Engineer: The target is the addiction module toxin RelE from Micrococcales: MKPLDFSPLADEKWAYIVEHDRKLAEAIDPVFDRIESGALPGQMFDNHARFTTVRVHGRDEICAVVWEVKDDHLYVVYVGRSPVS

The starting antibody Fv is: VH: QVQLVQSGAEVKKPGASVKVSCKASGYTLDFFILSWVRQAPGQGIEWMGWIITKNGNTNYAQKVQGRVTMTTDRSTSTAYMDLRSLRSDDTAVYYCARGAPGRSLSYGNGRAMGVWGQGTTVTVSS VL: DVVMTQSPLSLPVTLGQPASISCRSSQSLLNSYGNNLLNWFQQRPGQSPRRLIYKASNRSSGVPDRFSGSGSGTDFTLKISRVEAEDVGFYYCMQNFNGLYTFGGGTKVEIK

Computed backbone of the complex, before any changes:
């Protein structure tokens, strides 16, 4: 189990989501739990990155979480609206 | 906008307990590490401990270990700090402060204590 | 426990001039990700503390750019490039490296 760390940009986005969109935060937070535990390995995005998508039930927007696997942690580089529609 | 609103001033006798509340407005407490600190009159800031609001895990400063309990109530978005066996040198202004959303102690904690409550004066006198 | 030592304890300054506050830790605050887990707080008279700087050099939102932080490992500096009257008060460094947060003793900034 590797703990999560956040890039400065992802950290700002996550803080914004927590403060302004509680339902989205509640949908994303369990995804972070599953990533940390290894229960969600993600899809390969690039040689160094993985991703998954998240949506709030009843919404049509798709959000993404993108992270890199480091030796002793998982490094979230993006959280927010999916950049690929 | 996140605000932390604390309970009002308290006057206590030695040996009593005090329970200070810290209510988050507008947003849930479940995503944060919340610290409590105190500042005695004319003195610097002393950290008392933190609570990880998601799971209730706490860590207390050694000086108050055994006398302090920090808790949260998710239904009211309120955190509490309960200090027992009060002494005159517990007279201080008590603050709650939250950091960025916290999921783990080890990583992502670079932005500690960015939002502060207004403070609660606790006076312990005979 | 990590001990945080600030100097000077009192810093009389002239309006418009630079000011510098030092903070030293008893152990390195540089984590394995390259971040220095050192914060600076300002407390104006009669107010709650406010965070100025996190991760040694990052300004918090709304903090004027006349405030800057620098340093790594055990030695850190807060600079005010041009002191204004509203900068009077106490300044504290604080480490959040190991889950037992500790503050420096504080530096009083006052106009001479």
């Amino acid at each position: 189990m590797k703990p999560l760390d956040f890039s400065p940009l992802a950290d700002e986005k996550w803080a914004y989501i927590v403060e302004h969109d509680r339902k989205l935060a509640e949908a994303i937070d369990p995804v972070f739990d599953r990533i940390e535990s290894g229960a969600l390995p993600g899809q390969m995005f690039d040689n160094h990155a993985r991703f998954t998508t998240v949506r709030v039930h009843g919404r049509d927007e798709i959000c993404a979480v993108v992270w890199e696997v480091k030796d002793d942690h998982l490094y979230v580089v993006y959280v927010g609206r999916s950049p690929v529609s | 906008q996140v605000q932390l609103v604390q309970s009002g001033a308290e006057v206590k006798k030695p040996g009593a307990s005090v329970k200070v509340s810290c209510k988050a407005s507008g947003y849930t407490l479940d995503f944060f590490i919340l610290s409590w600190v105190r500042q005695a009159p004319g003195q610097g800031i002393e950290w008392m401990g933190w609570i990880i609001t998601k799971n209730g895990n706490t860590n207390y400063a050694q000086k108050v270990q055994g006398r302090v309990t920090m808790t949260t109530d998710r239904s009211t978005s309120t955190a509490y700090m309960d200090l027992r066996s009060l002494r005159s040198d517990d007279t201080a202004v008590y603050y709650c402060a939250r950091g960025a959303p916290g999921r783990s102690l080890s990583y992502g904690n670079g932005r500690a204590m960015g939002v502060w409550g207004q403070g609660t004066t606790v006076t312990v006198s005979s | 426990d990590v001990v945080m030592t600030q100097s000077p304890l009192s810093l009389p300054v002239t309006l418009g001039q630079p000011a510098s506050i030092s903070c030293r830790s008893s152990q390195s605050l540089l984590n394995s990700y390259g971040n220095n887990l050192l914060n600076w707080f300002q407390q104006r008279p009669g107010q709650s503390p406010r965070r100025l700087i996190y991760k040694a050099s990052n300004r918090s939102s709304g903090v004027p750019d006349r405030f800057s932080g620098s340093g790594s490992g055990t030695d850190f500096t807060l600079k005010i490039s041009r002191v204004e009257a509203e900068d009077v008060g106490f300044y504290y460094c604080m480490q959040n490296f190991n889950g037992l947060y500790t503050f420096g003793g504080g530096t009083k900034v006052e106009i001479k």

Where does it sit?

Analyst: On an acid-rich, mostly helical surface running from target P8 to E36, plus the strand at L4 to F6. Every structure and outcome here is a model's prediction, untested by experiment. Numbering is sequential along each chain, and residues not marked heavy or light are the target's.

At the start, heavy F31, F32 and P101 gather around target V18. Salt bridges join heavy K54 and R103 to the acidic patch at D29 and D33, heavy R98 to E19, and heavy R111 to D11.

Engineer: What happens with heavy G108K in CDR-H3 and light Y33Q in CDR-L1?

Analyst: Predicted affinity is about the same, so the starting design remains the reference. Heavy G108 has no stable contact, and light Y33 rests against target H73. The candidate's pose is too uncertain to show what replaces that contact.

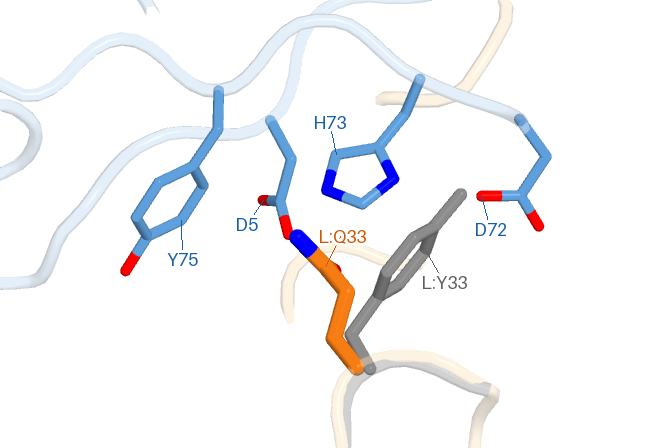
Light Y33Q overlaid on the reference pose near target D5, D72, H73 and Y75, with the old side chain gray, the new one orange and target residues blue. Dashes in these pictures mark polar contacts in a single prediction; a bond that most other predictions lack is treated as absent in the text.

Engineer: And heavy F31E in CDR-H1 with heavy R98I in CDR-H3?

Analyst: That candidate ranks worse. Heavy F31 lies against target W14, V18 and D29, and heavy R98 pairs with E19. No reliable pose emerges, but an acid beside D29 and the removal of a salt bridge are both plausible costs.

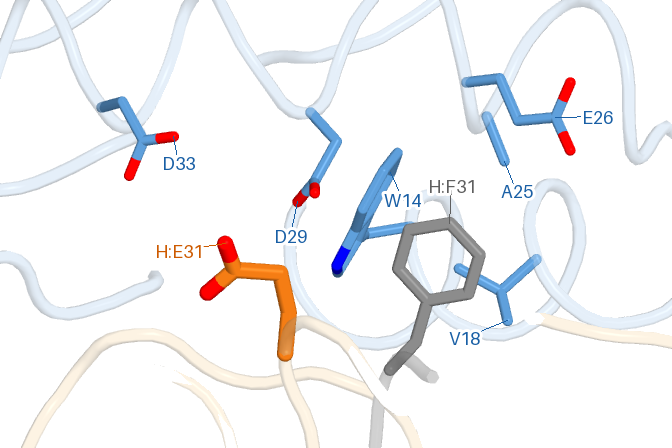
Heavy F31E beside target W14, V18, E26 and D29.

Engineer: How about heavy F32Y in CDR-H1 and heavy R111Y in CDR-H3?

Analyst: The pair is predicted to boost binding and becomes the reference. Heavy Y32 keeps the ring against target V18, and its hydroxyl allows a hydrogen bond to E19. Heavy Y111 gives up the D11 salt bridge without finding a lasting partner. The new bond may help, but the pose also moves, so neither mutation can take the credit alone.

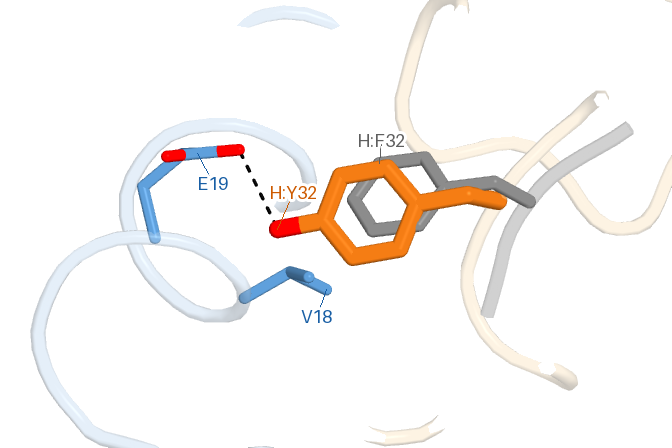
Heavy F32Y with target V18 and E19.

Engineer: What about heavy S104L and S106G, both in CDR-H3?

Analyst: This is expected to be a weaker binder. In the reference, heavy S104 meets target L4, while heavy S106 grazes D5, F6 and D11. The new pose is unresolved. Leucine may crowd the strand, or glycine may loosen the loop.

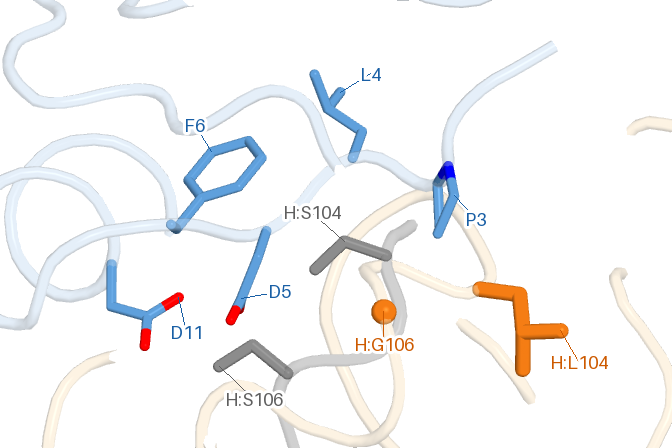
Heavy S104L and S106G near target L4, D5, F6 and D11.

Engineer: Suppose we take heavy Y32Q in CDR-H1 with heavy R103S in CDR-H3.

Analyst: Predicted affinity is far lower. Heavy Y32 serves both target V18 and E19, while heavy R103 forms salt bridges with D29 and D33 and leans on target F32. There is no dependable pose to inspect, but glutamine lacks the ring, and serine has neither the charge nor the reach.

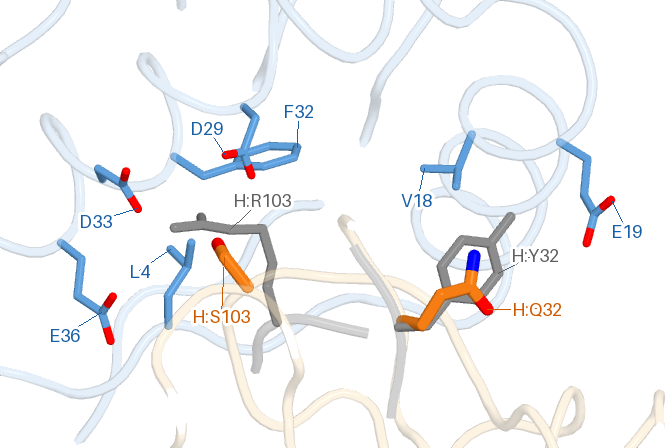
Heavy Y32Q and R103S with target V18, E19, D29, F32 and D33.

Engineer: How do heavy T28S and F31R fare in CDR-H1?

Analyst: They are predicted to impair binding severely. Heavy T28 hydrogen-bonds to target R22, and heavy F31 covers V18, A25, E26 and D29. The candidate cannot be placed with confidence. Candidates with either charge at heavy 31 lose ground, suggesting that this spot prefers a hydrophobic ring despite the nearby acids, though each carries a second mutation.

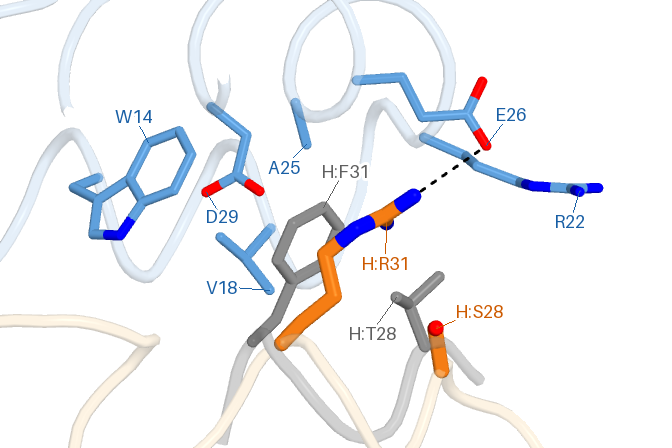
Heavy T28S and F31R near target V18, R22, A25, E26 and D29.

Engineer: And heavy R103K with S104E, in CDR-H3?

Analyst: That ranks much worse, and its pose is uncertain. Lysine keeps the charge that heavy R103 offers target D29 and D33, but lacks its flat, multiply hydrogen-bonding guanidinium group. Glutamate at heavy 104, where serine meets L4, could also be repelled by D5. Either might be responsible.

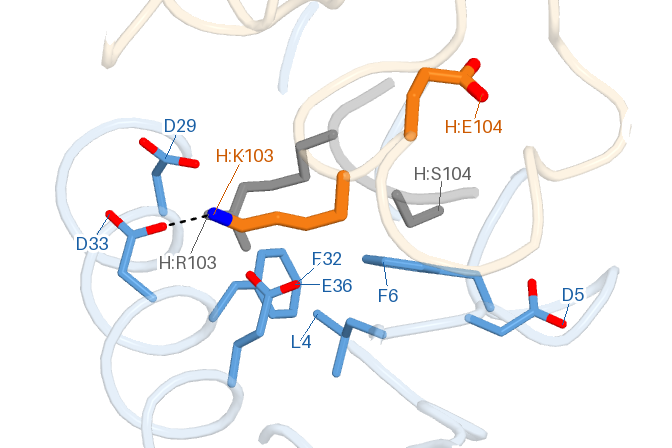
Heavy R103K and S104E with target L4, D5, D29, F32 and D33.

Engineer: What do heavy G26A in CDR-H1 and heavy R103Q in CDR-H3 do?

Analyst: They are predicted to diminish binding. Heavy A26 loses glycine's faint touch on target R22. Heavy Q103 abandons D29, D33 and F32 and only brushes D11. In the shifted pose, heavy P101 gains contact with W14 and heavy Y107 with P3, which apparently does not make up for the missing salt bridges.

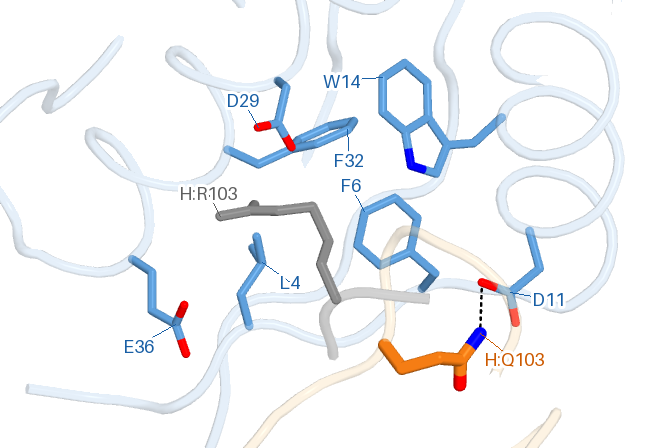
Heavy R103Q with target D11, D29, F32 and E36.

Engineer: How about heavy L29F in CDR-H1 with light S60D in CDR-L2?

Analyst: Predicted affinity is higher, making this the reference. Neither position holds a steady target contact before or after. Elsewhere, heavy R103 gains packing on target F6 and a hydrogen bond to the D29 backbone, and heavy Y111 settles against E19. The effect may be indirect, through loop positioning.

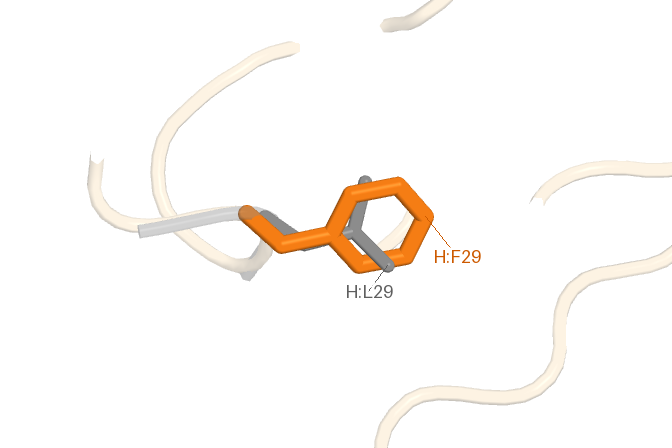
Heavy L29F, with no target residue close enough to draw.

Engineer: What of heavy Y32I in CDR-H1 and light N35Y in CDR-L1?

Analyst: The candidate is expected to be a much weaker binder. Isoleucine cannot supply the hydrogen bond that heavy Y32 makes to target E19 while lying across it and V18. Light N35 only skims E12, and tyrosine adds bulk there. With no trustworthy pose, either explanation is an inference.

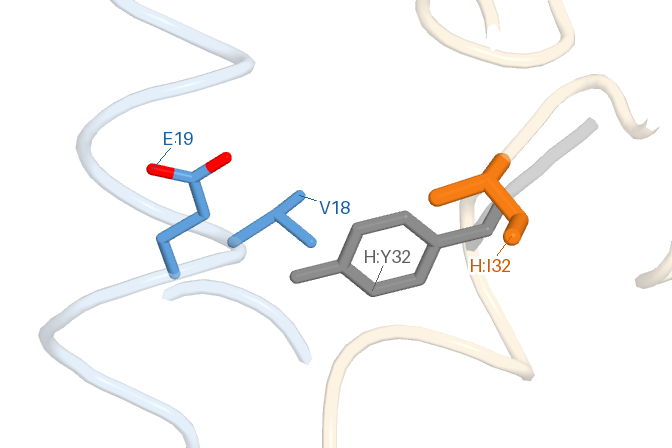
Heavy Y32I beside target V18 and E19.

Engineer: And heavy G102P in CDR-H3 with light Y33F in CDR-L1?

Analyst: It ranks far worse, with no settled pose. Heavy G102 lies just within reach of target W14, and light Y33 now rests on P8 and L9. Phenylalanine could in principle keep that packing. Proline restricts the backbone next to heavy R103, which makes it a plausible but unproven culprit.

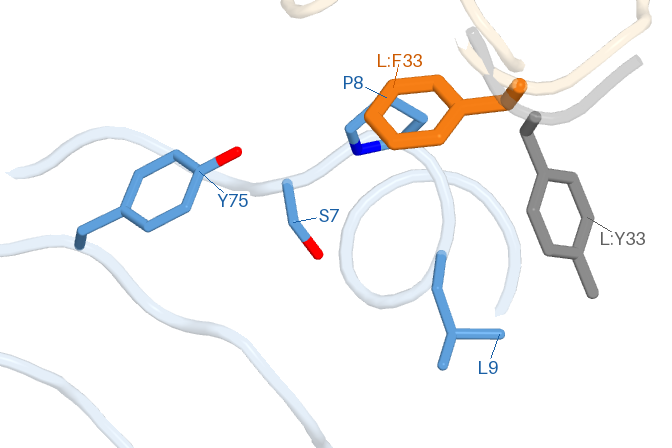
Light Y33F overlaid on the reference pose near target S7, P8, L9 and Y75.

Engineer: What comes of heavy T53S in CDR-H2 and heavy Y107F in CDR-H3?

Analyst: They are predicted to improve binding, and the reference now includes both. Heavy 53 has no stable contact either way, heavy 107 grazes target D11 with either ring, and light Y33 loses its packing on P8. These contacts do not explain the gain.

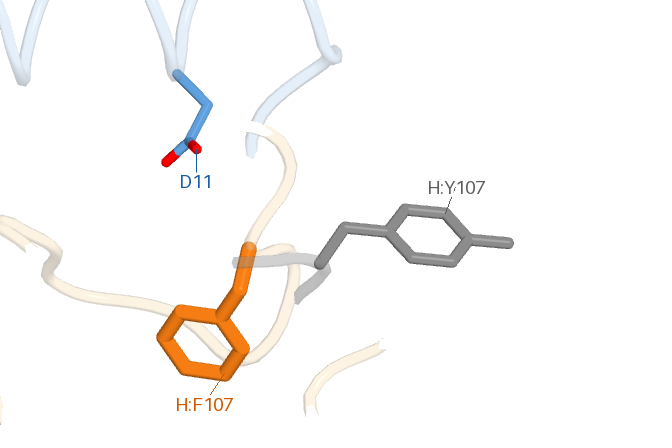
Heavy Y107F near target D11.

Engineer: How does CDR-H3 take heavy S106D and G114Q?

Analyst: Predicted affinity is lower. In the reference, heavy S106 hydrogen-bonds to target D5. Aspartate loses that bond and sits near the like charge of D11, and heavy S104 loses its bond to D5 too. Heavy Q114 adds only a glancing contact with E19. Repulsion and the lost bonds are the likely costs.

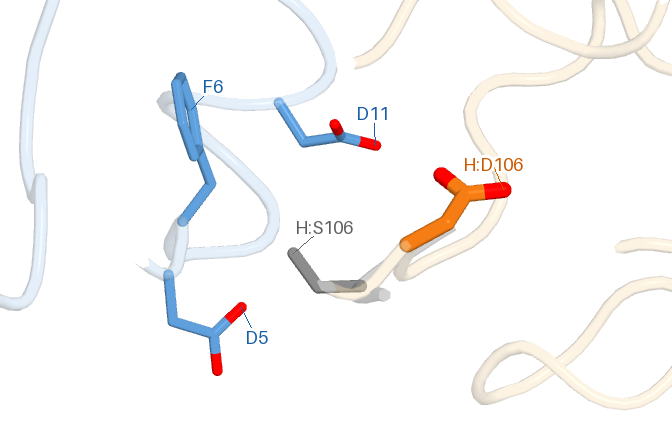
Heavy S106D with target D5, F6 and D11.

Engineer: And heavy P101I with L105N, in the same loop?

Analyst: These are predicted to diminish binding sharply. Heavy I101 retains proline's contacts with target A15 and V18 but loses E19, and heavy N109 comes off A15. Heavy 105 has no lasting contact in either form. Proline's rigidity may shape the loop, although the two mutations cannot be separated.

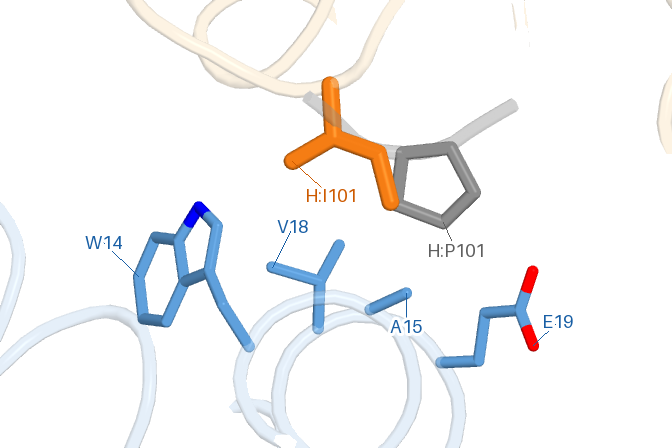
Heavy P101I with target W14, A15, V18 and E19.

Engineer: What about heavy I33R in CDR-H1 and light Y33N in CDR-L1?

Analyst: The candidate ranks better and becomes the reference. Heavy I33 has no steady partner, whereas arginine reaches target D11 and forms a salt bridge. Light N33 trades tyrosine's packing on L9 and E12 for a hydrogen bond to the P8 backbone. Either new interaction could contribute.

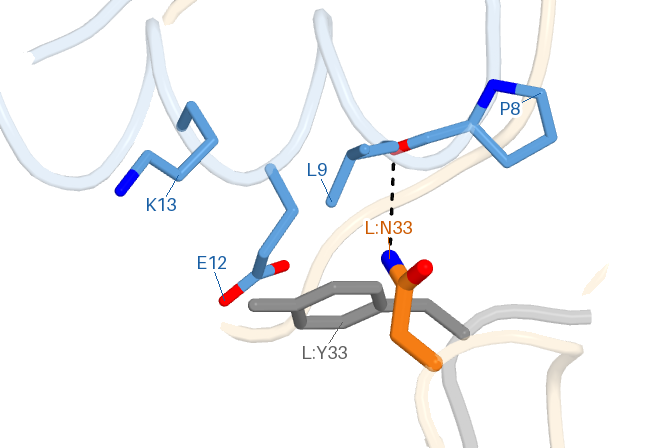
Light Y33N with target P8, L9, E12 and K13.

Engineer: Which design is best overall?

Analyst: That one, which ranks far better than the start and has a confidently predicted interface. It carries heavy L29F, F32Y, I33R, T53S, Y107F and R111Y, with light Y33N and S60D.

Its sequence is: VH: QVQLVQSGAEVKKPGASVKVSCKASGYTFDFYRLSWVRQAPGQGIEWMGWIISKNGNTNYAQKVQGRVTMTTDRSTSTAYMDLRSLRSDDTAVYYCARGAPGRSLSFGNGYAMGVWGQGTTVTVSS VL: DVVMTQSPLSLPVTLGQPASISCRSSQSLLNSNGNNLLNWFQQRPGQSPRRLIYKASNRDSGVPDRFSGSGSGTDFTLKISRVEAEDVGFYYCMQNFNGLYTFGGGTKVEIK

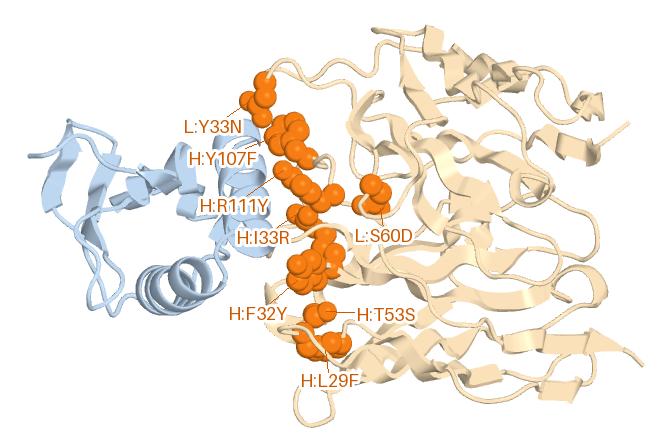
The final complex, with the target pale blue, the binder pale orange and side chains that differ from the start as orange spheres.

Engineer: So what does this target want from a binder?

Analyst: The predictions favor positive charges aimed at its acids, around a core of packed rings. Heavy R103 reaches target D29, D33 and E36 while lying against F6 and F32, and heavy K54 shares D29 and D33. Heavy R33 pairs with D11, heavy R98 with E19, and light K55 with E12.

The core is heavy F31, Y32 and P101 around target V18, with the tyrosine also bonding to E19. Beside it, heavy Y111 covers A15, Y16, E19 and H20, and heavy F107 rests on P8. Small polar side chains supply further hydrogen bonds: heavy S104 and S106 to D5, heavy N109 to D11, and light N33 to the P8 backbone.

The predictions argue against replacing heavy R103, even with lysine, charging heavy 31, or removing the ring at heavy 32. They also disfavor acids at heavy 104 or 106 and changes to the proline and glycine at heavy 101 and 102. Since every candidate pairs two mutations, these preferences for individual positions remain inferences.